Client: My target is DinB, a damage-inducible protein from Cytophagales, possibly just one domain of it. What is its binding site like?

Consultant: It combines a hydrophobic patch, formed by strands, helices and a loop, with polar and charged surroundings.

Client: Here is the target: MSFIEEYIAEFEHEAARTRKLLKAIPQDQLQWQPHEKSMTFARLGMHISNLNRWIVTGLTTEAIDFGEVNMRAPKAESVDDILAFFEETLAQAIHQLKQATEDDLQIVWKATFGEKVFMETTRKSLLKNEIKHIVHHRGQLTVFLRMVDAHVPGLFGPSADDRAKQSV

And the starting design, a 73-residue minibinder: SEEEEEEEELEERIEQFVEFARDFIADNRDYLEGLKEILEMLEEEAKKIGGVSEYLMSSLEDLLDEVEEALKQ

The two are predicted to dock like this:
Amino acid sequence: MSFIEEYIAEFEHEAARTRKLLKAIPQDQLQWQPHEKSMTFARLGMHISNLNRWIVTGLTTEAIDFGEVNMRAPKAESVDDILAFFEETLAQAIHQLKQATEDDLQIVWKATFGEKVFMETTRKSLLKNEIKHIVHHRGQLTVFLRMVDAHVPGLFGPSADDRAKQSV
Amino acid sequence: SEEEEEEEELEERIEQFVEFARDFIADNRDYLEGLKEILEMLEEEAKKIGGVSEYLMSSLEDLLDEVEEALKQ
Repeated sequence: MSFIEEYIAEFEHEAARTRKLLKAIPQDQLQWQPHEKSMTFARLGMHISNLNRWIVTGLTTEAIDFGEVNMRAPKAESVDDILAFFEETLAQAIHQLKQATEDDLQIVWKATFGEKVFMETTRKSLLKNEIKHIVHHRGQLTVFLRMVDAHVPGLFGPSADDRAKQSV
Repeated sequence: SEEEEEEEELEERIEQFVEFARDFIADNRDYLEGLKEILEMLEEEAKKIGGVSEYLMSSLEDLLDEVEEALKQ
């Protein structure tokens, strides 16, 4: 199985887990945040959804200038807004992954701010990092859910609340 | 308004930059020096314009501290 085929399978599997958590966001707590220096539920949900667009950008460009606004996420007024944006960006990412070739993944990709280059990597490394990013922020989301006493869905099996007393 | 749009654009540039740069801090000293310069400029712009969220201001400050610590190695 090629890297791209394995990546698509992993990405779709992780997306299903992310969807469960986004659906669990309480509608009446969208502006809740654990601290003034933390994201709100709405911002975190849209941020997680927006991460899918880095796959598209990484596969369709060879550089990006962070001195410009590149990927502005819309504001969410509801959980349905967050889910709609998540599904839209997910579909776009999967489409681009299916168009990519293994040779494309060796292309060097650059991050600049104006004329200043501050990072060079390969497209393959960008893709690997995106799953780490999604999992990281999704972990933050599980903590938010706990703090407001919302249900925390099981992602890799039963949640801490659902952890079975049953033997294997 | 034009002022409100300028604040939103600055906030978006900060968010995309900090989130991306946090994951790709390299051991390369030239890149670290470049990151420091960019972060200092963004922090200065945010202080002048105002209206940037405390989340993003703290993210800038935390990342700048991390880069400065890396440069002392």

Consultant: All the structures and changes in binding we discuss are predictions, not measurements.

Client: What does the mutant L42I do?

Consultant: Computed binding goes down. Binder Leu42, in helix 2, rests against target Phe113, and isoleucine does too. Branching nearer the backbone may fit less well, but the contacts don't show why.

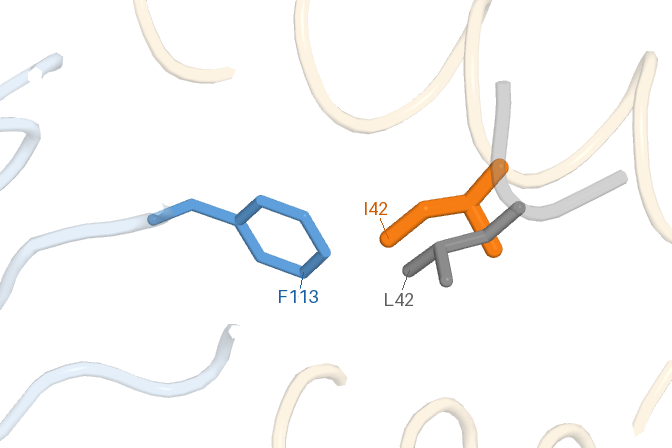
L42I beside target Phe113, with the old side chain gray, the new one orange and target residues blue. Each close-up shows one of several predicted models, with close polar atoms joined by dashes; the discussion ignores those that don't recur across predictions.

Client: And I38L, a turn earlier?

Consultant: The modelled interface deteriorates. Binder Ile38 touches target Phe113, Lys116 and Phe118, whereas leucine reaches only Phe113, and binder Met41 loses that ring. The two isomers are similarly hydrophobic, so shape probably matters here.

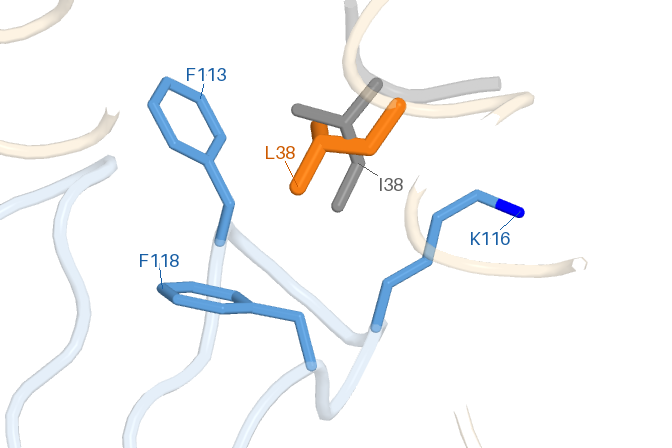
I38L with target Phe113, Lys116 and Phe118.

Client: What about F17V+Y31N?

Consultant: Computed binding goes up, making this the baseline. In helix 1, binder Val17 keeps phenylalanine's contacts with target Phe66, Phe113 and Phe118. In helix 2, Asn31 keeps tyrosine's with target Val117 and Phe118 but loses Met119. Binder Glu9 and Glu12 also engage the target loop around Asn70. Smaller side chains may let the binder settle differently, though neither change can be credited alone.

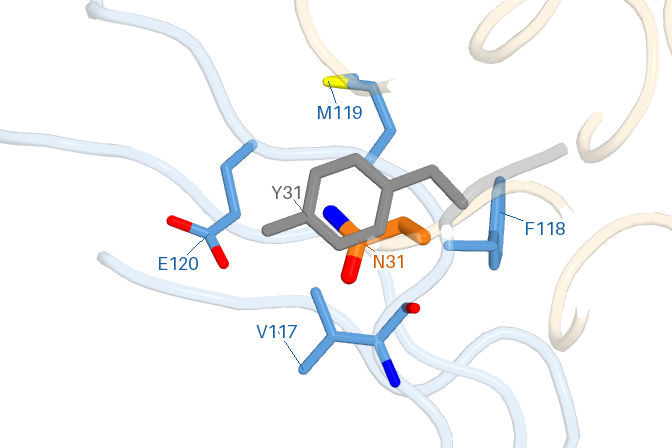
Y31N with target Val117, Phe118, Met119 and Glu120.

Client: How does E12D+D23E+L42A compare?

Consultant: Computed binding drops sharply. Binder Asp12 forms a salt bridge with target Arg72 but loses glutamate's contacts with Asn70 and Met71. In the binder's loop, Glu23 hydrogen-bonds to target His133 and His137, where aspartate bonded to Asn129 and His133. Ala42 no longer reaches target Phe113. That lost hydrophobic contact is a plausible cause, but it isn't isolated.

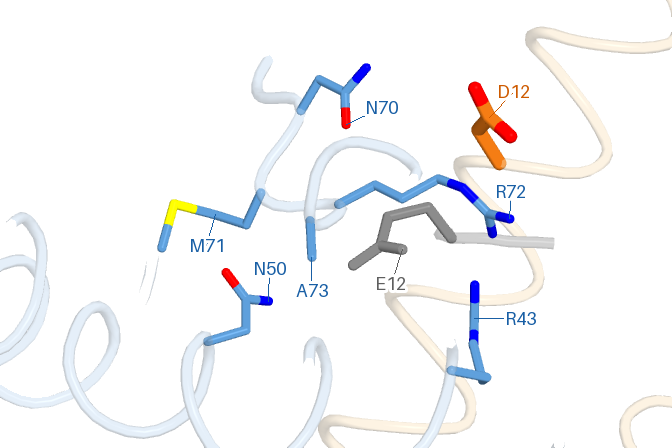
E12D near target Asn70, Met71 and Arg72.

Client: Does Q16N matter?

Consultant: The modelled interface holds about level, so the baseline stays. Binder Gln16, in helix 1, touches target Trp54, Phe66 and Met71 and hydrogen-bonds to the Met71 backbone. The shorter asparagine keeps only the aromatic contacts, suggesting that this bond contributes little.

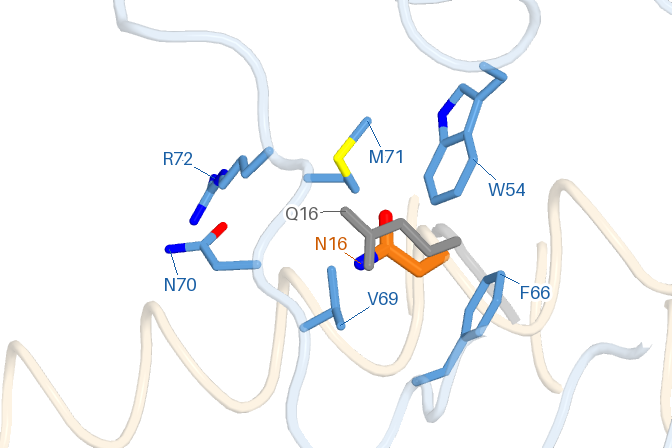
Q16N with target Trp54, Phe66 and Met71.

Client: And E8W+E15D+N28R?

Consultant: Together they bring computed binding down. Binder Trp8, in helix 1, lies against target Arg72, Ala73 and Lys75 but cannot make glutamate's salt bridges. Asp15 retains the bonds to target Arg43 and His47, with less packing against the histidine. In the binder's loop, Arg28 pairs with target Glu120, giving up asparagine's backbone hydrogen bond there and its contact with Met119. Any of these losses could contribute.

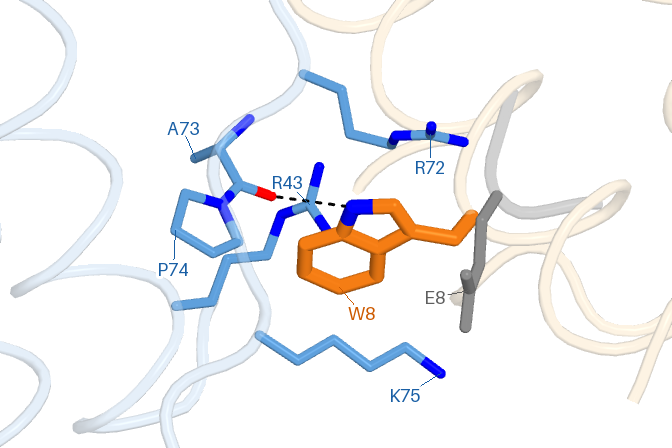
E8W beside target Arg72, Ala73 and Lys75.

Client: What happens with R13T?

Consultant: Computed binding is essentially unchanged. Binder Arg13, in helix 1, hydrogen-bonds to the backbone of target Phe66 and touches Phe113. Threonine keeps only the Phe113 contact, so the bond seems dispensable.

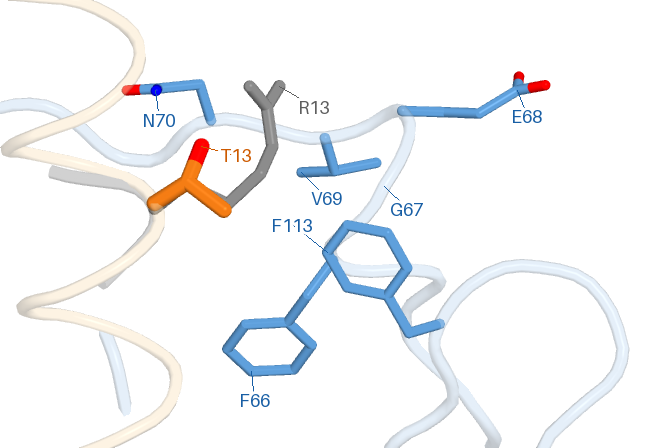
R13T with target Phe66 and Phe113.

Client: And in combination, as E8R+R13T+F24Y?

Consultant: The modelled interface is about as good as the baseline's. Binder Arg8 loses glutamate's salt bridges and only grazes target Arg72 and Lys75, while Thr13 behaves as before. In the binder's loop, Tyr24 keeps phenylalanine's contacts with target Met119, Thr121 and Asn129, adds a hydrogen bond to Asn129, and loses Ser125 and Leu126. Either the salt bridges matter little or the effects cancel.

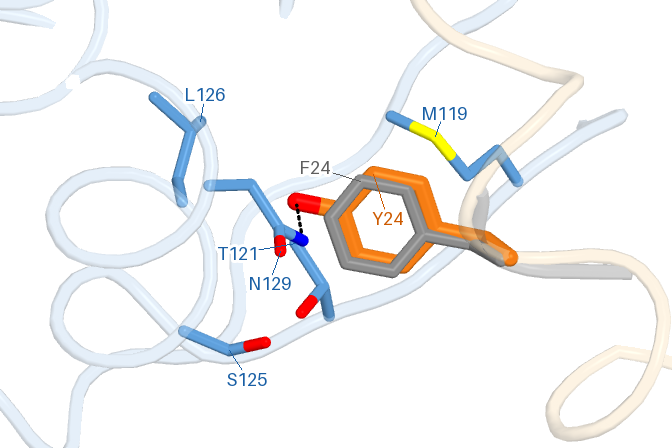
F24Y among target Met119, Thr121, Ser125, Leu126 and Asn129.

Client: What about E9D?

Consultant: Computed binding stays about the same, and so does the baseline. Binder Glu9 hydrogen-bonds through its backbone to target Asn70, and aspartate also bonds to Asn70, preserving both charge and partner.

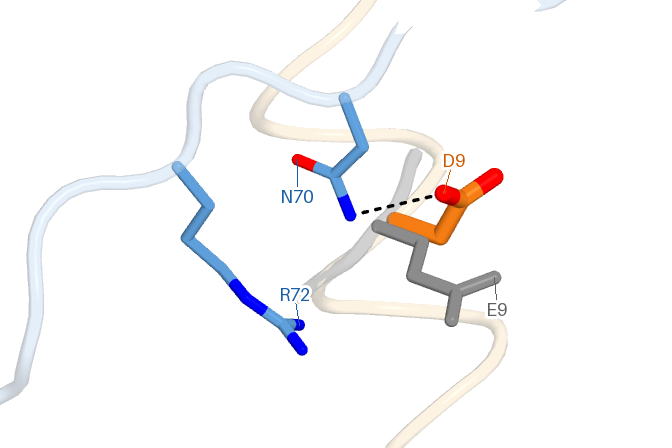
E9D near target Asn70 and Arg72.

Client: How does E12P+E37L fare?

Consultant: The modelled interface deteriorates. Binder Pro12 keeps target Asn70 and Arg72 but loses Met71, and with no backbone amide hydrogen it may distort helix 1. In helix 2, Leu37 gives up glutamate's salt bridge to target Lys116 and finds no lasting partner. Either could be responsible.

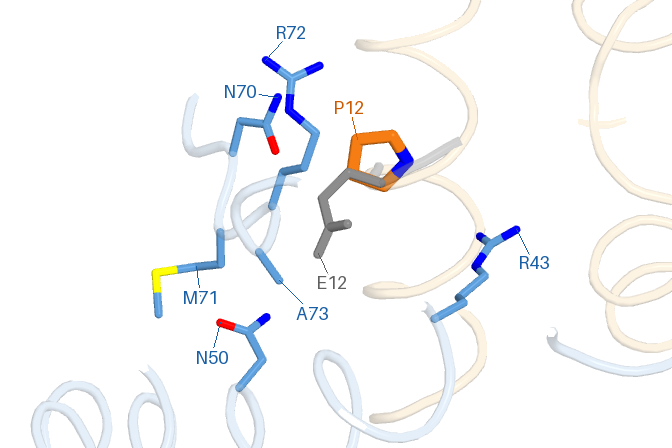
E12P near target Asn70, Met71 and Arg72.

Client: And G34N?

Consultant: The modelled interface improves, and this becomes the baseline. Binder Gly34, in helix 2, only brushes target Lys116. Asparagine lies against that lysine and hydrogen-bonds to the backbone of target Val117. Its amide probably suits the exposed strand edge, and here the change stands alone.

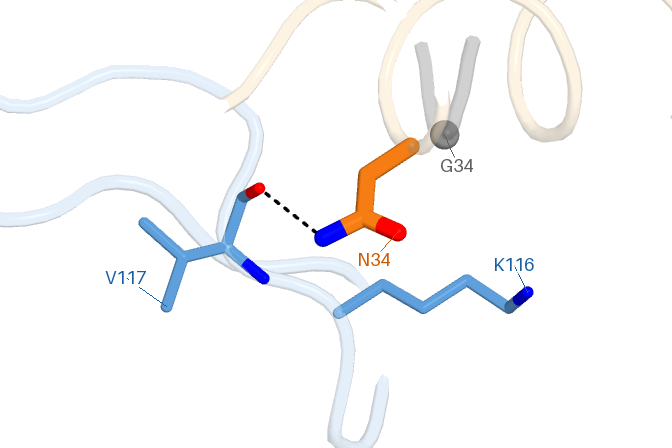
G34N with target Lys116 and Val117.

Client: What does E9D+E12A+E54P do?

Consultant: Up goes computed binding, and the baseline takes all three changes. Binder residue 9 makes only glancing contact before and after. Ala12 keeps target Arg72 and loses Asn70, while binder Glu11 and Glu15 form salt bridges to Arg72 in place of Glu8. In helix 3, Pro54 adds target Glu36 to glutamate's contact with Lys37. Alanine may make room for the arginine, and proline suits a helix's first turn, but their effects can't be separated.

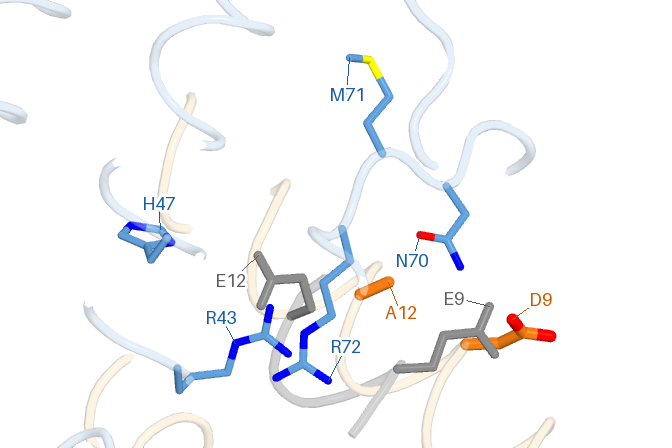
E12A and E9D near target Asn70, Met71 and Arg72.

Client: What about F24L+L35Y?

Consultant: Computed binding falls. Binder Leu24 retains target Met119 and Asn129 but loses phenylalanine's contact with Thr121. In helix 2, Tyr35 touches target Phe118 just as leucine does, while binder Phe20 loses that ring. Position 24 may prefer an aromatic residue, which fits the tolerated tyrosine mutant, or Tyr35 may crowd the patch.

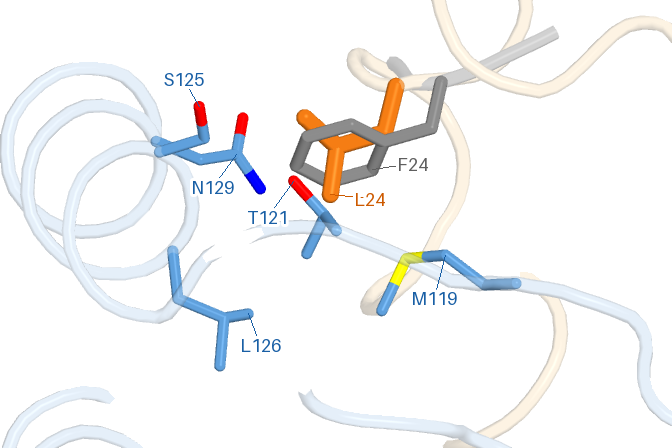
F24L with target Met119, Thr121 and Asn129.

Client: And E15L+A21I?

Consultant: The modelled interface deteriorates badly. Binder Glu15 touches target His47 and pairs with Arg72, whereas leucine only rests against Arg43, and binder Glu11 loses its Arg72 salt bridge too. Late in helix 1, Ile21 touches target Phe118 as alanine does. Lost charge pairing or added bulk could explain the decline.

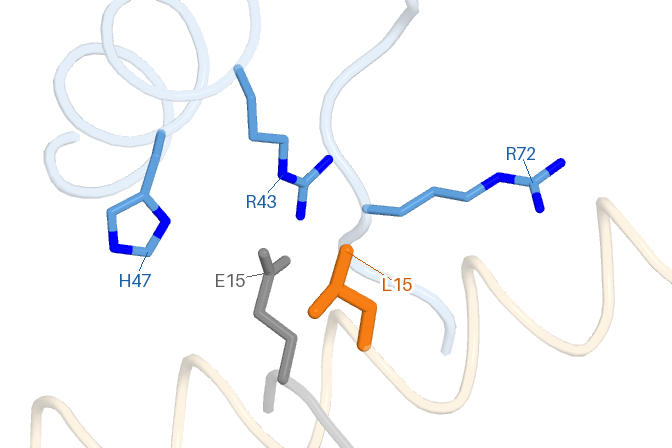
E15L among target Arg43, His47 and Arg72.

Client: How about E15A+N31A+Y55A?

Consultant: Computed binding goes down. Binder Ala15 touches target Arg72 but loses the salt bridge and His47. Ala31 keeps target Phe118, losing Val117 and a hydrogen bond to Glu120. In helix 3, Ala55 merely skims target Glu36, where tyrosine covered Lys37, Ser38 and Met39. The binder also shifts position, perhaps because it loses its hold in several places.

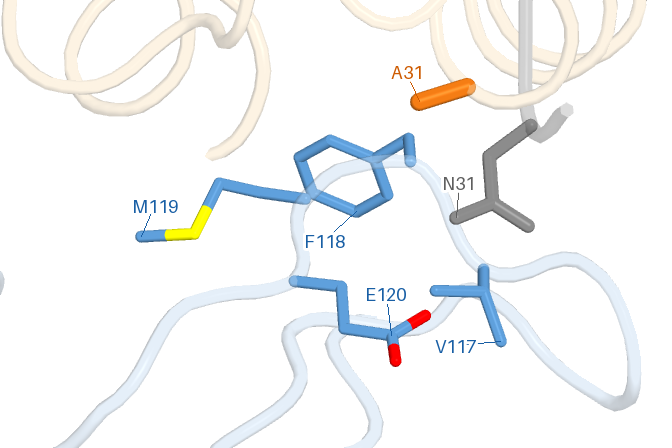
N31A with target Val117, Phe118, Met119 and Glu120.

Client: Which design comes out best?

Consultant: The one carrying E9D+E12A+F17V+Y31N+G34N+E54P. Its computed binding is far above the starting design's, and its interface is predicted with confidence.

Its sequence is: SEEEEEEEDLEARIEQVVEFARDFIADNRDNLENLKEILEMLEEEAKKIGGVSPYLMSSLEDLLDEVEEALKQ

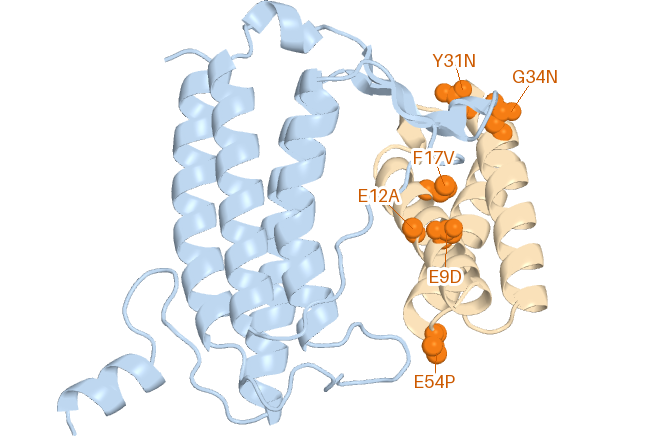
The final complex, with the target pale blue, the binder pale orange and side chains that differ from the start as orange spheres.

Client: So what does this target want from a binder?

Consultant: The predictions favor well-fitted hydrophobic side chains at the center. Binder Phe20 sits among target Trp54, Phe66, Trp109, Phe118, Met119 and Leu126, though no mutant tests it. Binder Val17, Ala21, Leu35, Ile38, Met41 and Leu42 cover target Phe113 and Phe118, with isoleucine preferred at 38 and leucine at 42.

Around that center, they favor asparagine at binder position 34, bonding to the target's strand backbone. Evidence from combined changes also supports binder Asn31, an aromatic residue at 24, a small Ala12 beside glutamates that pair with target Arg72, Glu37 facing target Lys116, and Pro54 and Tyr55 against the target loop around Lys37. Binder positions 9, 13 and 16 tolerate the shorter polar residues tried.

Avoid swapping the isomers at binder positions 38 and 42. More tentatively, avoid proline within helix 1, extra bulk at 21 or 35, and replacing Glu15, since each appears only in combined mutants whose computed binding goes down.